# Mutations in a nanobody designed against serine acetyltransferase

The target is serine acetyltransferase from Gammaproteobacteria, possibly a single domain of it.

Target sequence: MSKFNFVSDYNAYVTFYKYKSPLPIFQVFMTPGFLLLILYRFYSSIYCLGGIFRFLGRLLWLLTYFLFGCDINPRCKIYGTLIMPHPVGIVLGEGVVLDGCNVIYQNVTLGVNRGHYPHLKNVTVYTSAVVCGDVKLEDEIIPALSKILKNK

Starting nanobody, numbered sequentially like the target: QVQLQESGGGLVQAGGSLRLSCAVSGSTFSIARVGWYRQAPGKQREFVASINEYGFINYRDSVKGRFTISRDNAKNTVYLQMNSLKPEDTAVYYCNAKAIESRTYTVLYDYWGQGTQVTVSS

Co-folded model of the target and the binder:
Amino acid sequence: MSKFNFVSDYNAYVTFYKYKSPLPIFQVFMTPGFLLLILYRFYSSIYCLGGIFRFLGRLLWLLTYFLFGCDINPRCKIYGTLIMPHPVGIVLGEGVVLDGCNVIYQNVTLGVNRGHYPHLKNVTVYTSAVVCGDVKLEDEIIPALSKILKNK
Amino acid sequence: QVQLQESGGGLVQAGGSLRLSCAVSGSTFSIARVGWYRQAPGKQREFVASINEYGFINYRDSVKGRFTISRDNAKNTVYLQMNSLKPEDTAVYYCNAKAIESRTYTVLYDYWGQGTQVTVSS
């Protein structure tokens, strides 16, 4: 289960958007990417409890999909924080691991290939890039429209 | 075309401090990330610290708490403040910049400086 760290998520969004007010809490809570991240952490936690909570988690996942047009699998593991400047059309598959602070733009897909999943640490992924399979990246920038496909 | 000029290297006694500078010129691109790397004789080049355009910072574990990376956007310069220097920090320090084409974000350019020597005597 991903660790829920509200302060780290909050501070990352303040840093990314360079909010300049003395107390930017209102600005962060009006930031769609932050709202999606917090909702993911909530429904992922519920889903991973199992039993009847899996059903509740799945309903919240469905609601989140309708609200944002993003599919972040409850079994995606976001250990650090995730900045989504335009939380639209993002697909993060089951088993994907995000560590450190990652930035993921609109229409990005991080997908599975034959049971293998991407692991990204401190990576920025620009618009419509596709990363599938056993791809391990650290401290990298993935240009828009890139296709990184690994069979194994 | 982007050019990187490192400065601030030199000889210092253990426990001392140095501040490296990486001045970035040739201003036609958005600089997405500036990183410091180092290479000691007989060893592979290793990551030290980075700062991206959004202000997110990463450090190599062995320098956390001793080194601080920062950026002055007005001067297009990235600094690496190195405190509590140890003899194992002795290396040539390289500045690396990754620039992304800012209209489409589809092309990534990679630039390296020539390096600056840091020597820490015991």

All structures and binding changes described here are a model's predictions, and none is measured.

## A32W

Predicted affinity falls with A32W, and the starting design remains the template, the best design so far. Ala32, in CDR1, only grazes target Ile141. Tryptophan reaches further, hydrogen bonding to target Thr124 and packing against Thr124, Asp139, Glu140 and Ile141. Binder Tyr54 and Leu108 also gain contacts, but Phe56 in CDR2 loses its hold on the target's helical residues Ala12, Thr15 and Phe16. The bulky indole may pry CDR2 away from that helix, costing more than it adds.

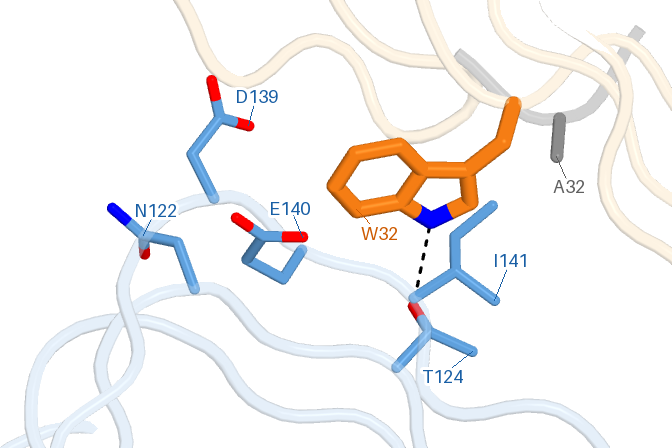
A32W beside target Thr124, Asp139, Glu140 and Ile141, with the old side chain gray, the new one orange and target residues blue. Throughout, dashed lines are the polar contacts of just the one model drawn; only those that persist from model to model count as bonds in the text.

## Y54G+Y105L

With Y54G+Y105L, the nanobody is less likely to bind, by the model, and the template stays. Binder Tyr54, in CDR2, packs against target Phe16 and hydrogen bonds to the target's Tyr105, whereas glycine scarcely reaches the surface. In CDR3, Leu105 keeps both the packing on target Tyr126 and the backbone hydrogen bond to Ala144. The pose shifts: binder Glu53 takes over Tyr54's partners, while Phe56 leaves target Ala12 and Thr15. Removing the ring at 54 is the likelier cause, although the mutations are not separated.

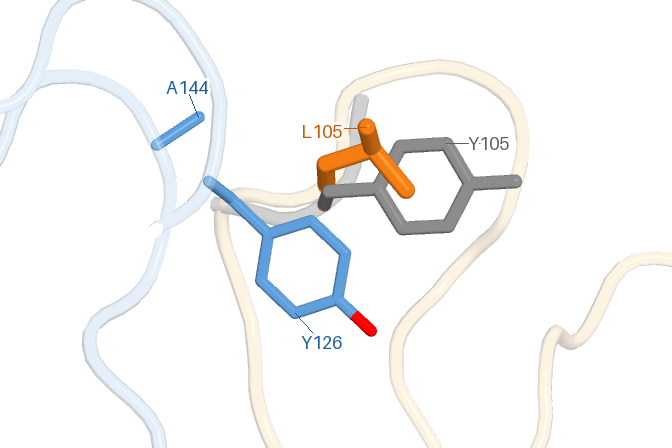
Binder mutation Y105L beside target Tyr126 and Ala144.

## R33L+I57T

Predicted affinity rises for R33L+I57T, which becomes the template. Arg33, in CDR1, forms a salt bridge with target Asp139 and packs against it and Ile141. Leucine gives up the bridge but keeps the packing and extends it to Glu140. Binder Asn58 now hydrogen bonds to Asp139, while Ala32 settles against target Ile141 and Tyr54 against Val103. A shorter side chain may let the surfaces fit more closely, with Asp139 still finding a polar partner. Position 57, in CDR2, has no steady contact either way, but its contribution cannot be excluded.

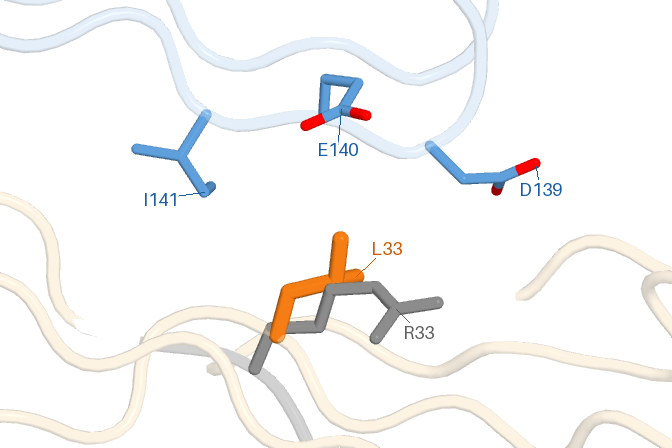
R33L beside target Asp139, Glu140 and Ile141.

## L108K

L108K makes binding more likely, by the model, and is carried forward. Leu108, in CDR3, packs against target Ile141. Lysine preserves that contact and adds a salt bridge to Glu140. Binder Lys98 also comes to rest on Glu140, and Ile100 replaces Leu33 against Ile141. Lysine probably suits this site because its hydrocarbon stem can cover a nonpolar residue while its charged tip reaches the neighboring acid.

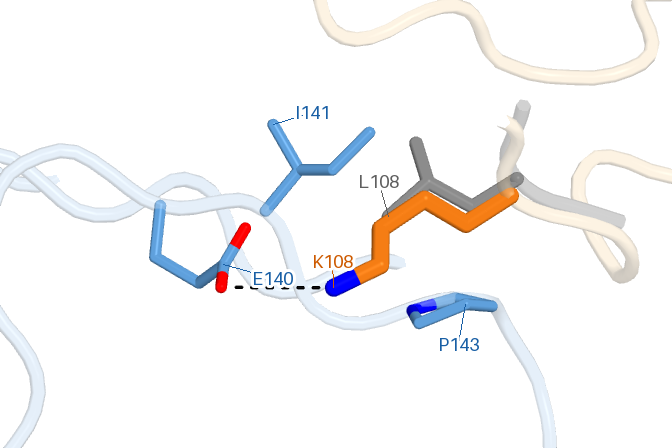
L108K beside target Glu140, Ile141 and Pro143.

## I100L

Predicted affinity holds about level with I100L, so the template is unchanged. At this CDR3 position, both isomers pack against target Tyr126, Ile141 and Pro143, suggesting that the patch accepts either branching pattern. Binder Lys98 gains a salt bridge to target Glu140, without an evident benefit.

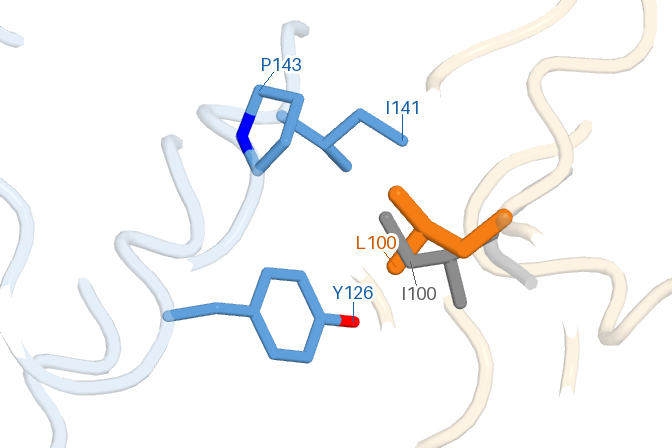
I100L beside target Tyr126, Ile141 and Pro143.

## Y54F+N58S+I100L+S102P

The combination Y54F+N58S+I100L+S102P raises predicted affinity, and all four mutations enter the template. Phe54 still packs against target Phe16 and Val103 but loses the hydrogen bond to target Tyr105, so the ring seems to matter more than the hydroxyl. Ser58 keeps asparagine's packing on target Asn122 and its hydrogen bond to Asp139, and adds a hydrogen bond to Asn122. The short side chain apparently fits well between these polar partners.

Leu100 retains its contacts, and the salt bridge from binder Lys98 to target Glu140 reappears, although this made little difference with I100L alone. Pro102, like serine, has no steady contact but might stiffen CDR3. No single mutation can be credited with the gain.

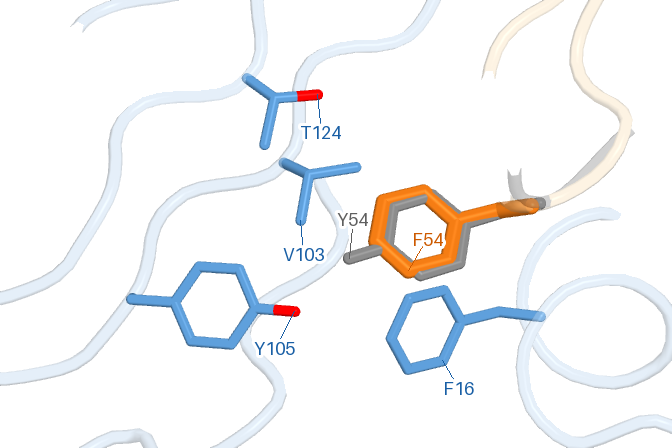
Y54F beside target Phe16, Val103, Tyr105 and Thr124.

## N52V

Predicted affinity falls sharply with N52V, and the template is retained. Asn52, in CDR2, makes only glancing contact with target Thr124, yet with valine the model cannot place the nanobody confidently. The contacts do not explain so large an effect. Asparagine may support the loop that carries Phe54 and Phe56, in a way that a nonpolar, β-branched residue cannot.

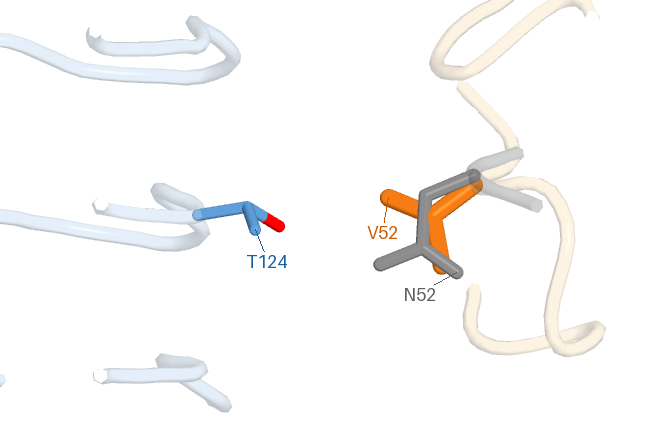
N52V beside target Thr124, with the variant laid onto the template's pose.

## F29L+R103E

By the model, F29L+R103E is about as likely to bind as the template, and it is not adopted. Neither position 29 in CDR1 nor position 103 in CDR3 touches the target consistently, before or after. That probably explains why a smaller hydrophobic residue and a reversed charge are tolerated together.

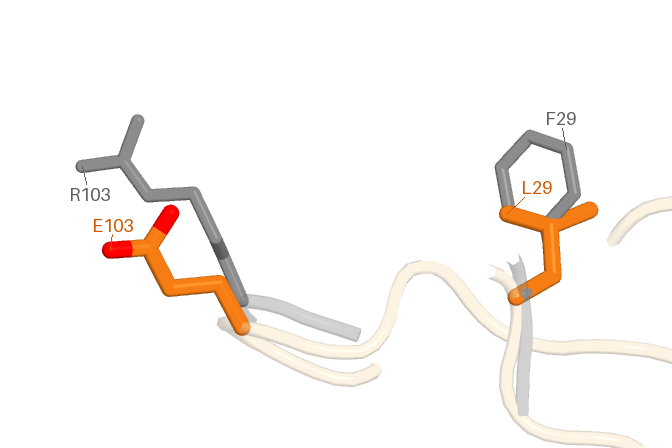
F29L and R103E, with no target residue near enough to draw.

## E101D

E101D leaves predicted affinity essentially unchanged, and binder Glu101 stays. The mutation shortens an acidic CDR3 side chain while preserving its charge, and neither form has a lasting partner on the target.

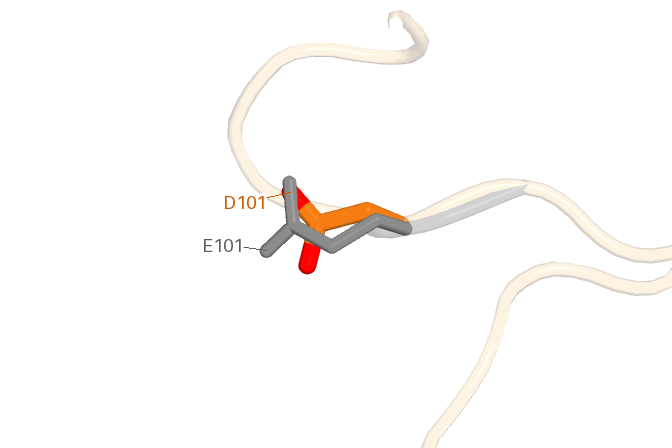
E101D, with no target residue close enough to show.

## L33G+S50Y+F56L+S58N

The variant L33G+S50Y+F56L+S58N is far less likely to bind, by the model, and is set aside. It yields no reliable pose, so only the template's contacts can be described. There, Leu33 packs against target Asp139 and Glu140, and Ser50 in CDR2 hydrogen bonds to Asp139. Phe56 covers target Ala12, Thr15, Phe16, Ile83 and Cys101, while Ser58 links Asn122 and Asp139.

Glycine would remove packing, tyrosine could crowd Asp139, and leucine would cover less surface than phenylalanine. Any of these may contribute. Asn58 is a weaker suspect, since earlier templates accommodate it.

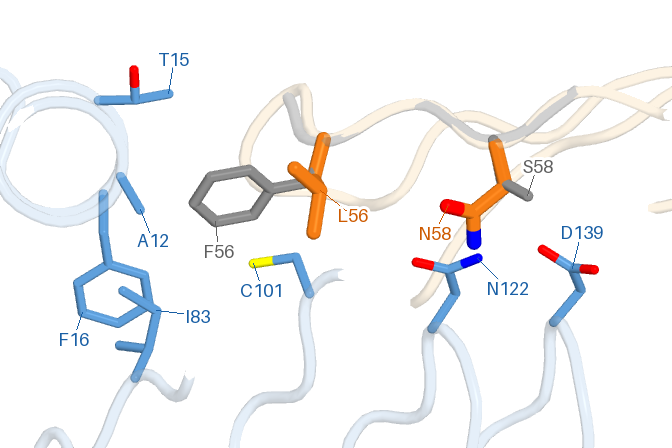
F56L and S58N laid onto the template's pose, beside target Ala12, Thr15, Phe16, Ile83, Cys101, Asn122 and Asp139.

## S50G+F56V+T106F+K108L

S50G+F56V+T106F+K108L brings a large fall in predicted affinity, and the template stands. Again the model settles on no dependable binding mode. Gly50 lacks the hydroxyl that bonds to target Asp139, and Val56 is probably too small for the patch under Phe56. Phe106 puts a bulky ring in CDR3 where threonine rests on target Ala144 and Leu145, and Leu108 cannot form the salt bridge to Glu140. This variant and the preceding one both alter Ser50 and Phe56, which implicates those residues without isolating either.

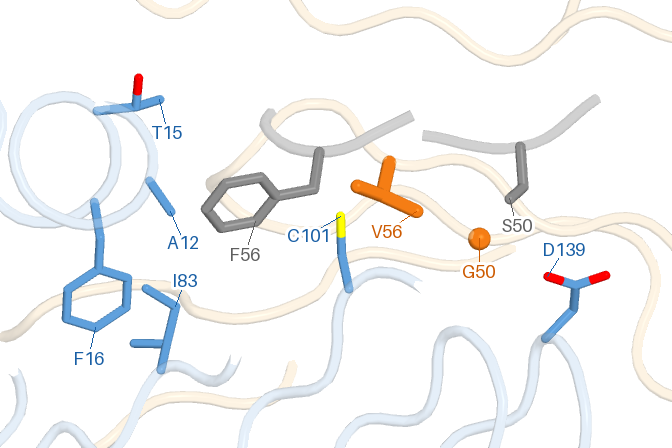
F56V and S50G beside target Ala12, Thr15, Phe16, Ile83, Cys101 and Asp139.

## V107G

Little changes in predicted affinity with V107G, which is not carried forward. Valine and glycine both merely brush target Pro143, so this CDR3 side chain appears to contribute little. New packing between binder Phe54 and target Tyr105 brings no clear gain.

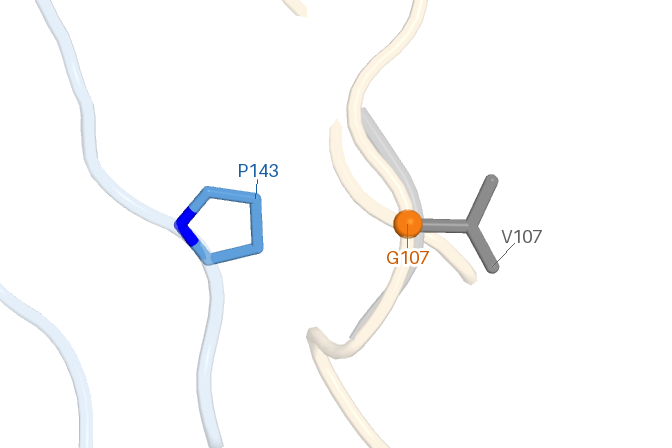
V107G beside target Pro143.

## T28G+R103E

T28G+R103E has about the same predicted affinity as the template, which is kept. Position 28 in CDR1 and position 103 in CDR3 lack steady target contacts in both designs, so the mutations have no evident interaction to disturb.

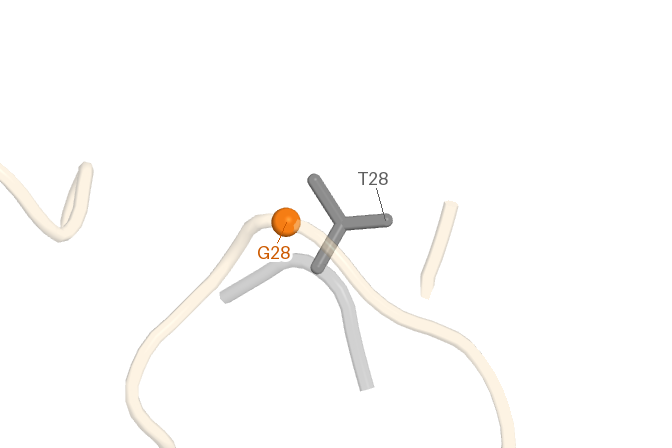
T28G, with no target residue within drawing range.

## Y105N

With Y105N, the modelled likelihood of binding stays much the same, and the template keeps its tyrosine. Asparagine loses the packing against target Tyr126 but retains the backbone hydrogen bond to Ala144, as leucine did. The main chain therefore seems more important than the ring at this CDR3 position, which also points to Y54G as the cause of the predicted fall with Y54G+Y105L.

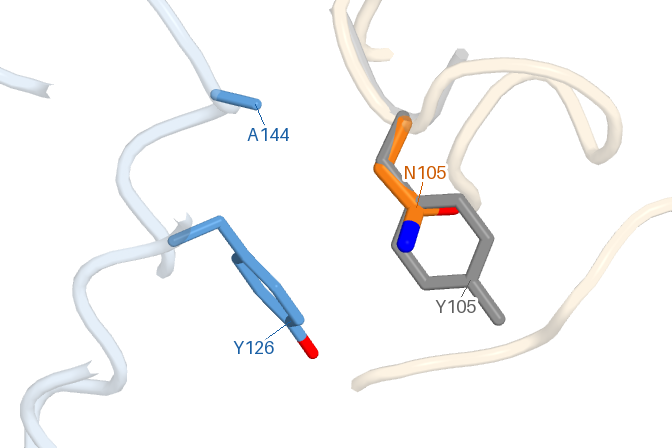
Binder mutation Y105N beside target Tyr126 and Ala144.

## R103E

Alone, R103E has no appreciable effect on predicted affinity and is not retained. Neither arginine nor glutamate engages the target steadily. Together with the paired variants, this suggests that charge at binder position 103 matters little.

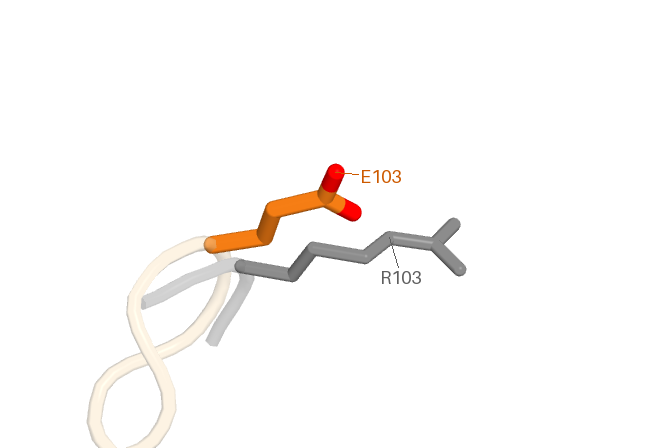
R103E, with no target residue near enough to appear.

## The final design

The best design overall carries R33L+Y54F+I57T+N58S+I100L+S102P+L108K. The model places it confidently and finds it far more likely to bind than the starting nanobody.

Final sequence: QVQLQESGGGLVQAGGSLRLSCAVSGSTFSIALVGWYRQAPGKQREFVASINEFGFTSYRDSVKGRFTISRDNAKNTVYLQMNSLKPEDTAVYYCNAKALEPRTYTVKYDYWGQGTQVTVSS

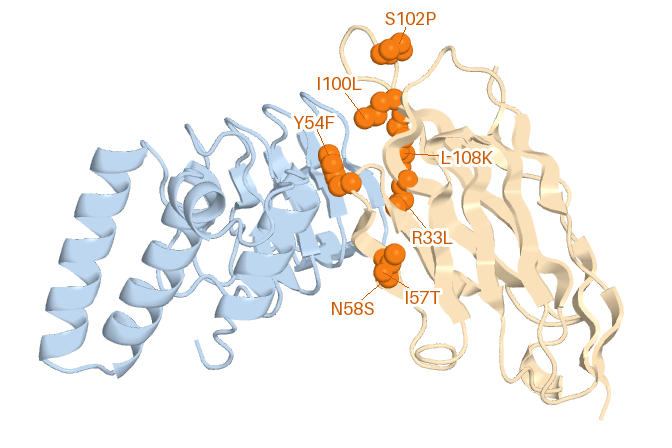
The final complex, with the target pale blue, the binder pale orange and side chains that differ from the start shown as orange spheres.

## What the predictions favor

On the largely nonpolar target surface formed by Ala12, Thr15, Phe16, Ile83, Cys101 and Val103, the predictions favor aromatic rings at binder positions 54 and 56. Around target Asp139, they favor small hydrogen-bonding residues, Ser50 and Ser58, with Leu33 and framework Phe47 packing alongside.

In CDR3, the clearest preference is for lysine at 108, which joins Lys98 in pairing with target Glu140 and covering Ile141. Leucine or isoleucine at 100 suits target Tyr126, Ile141 and Pro143. The backbone at 105 bonds to target Ala144, and Thr106 rests on Ala144 and Leu145. Binder positions 28, 29, 101, 103, 105 and 107 tolerate the substitutions tried.

The predictions argue against tryptophan at 32 and valine at 52. With less certainty, because these mutations come only in combinations, they also disfavor shrinking residue 54 or 56 and replacing Ser50.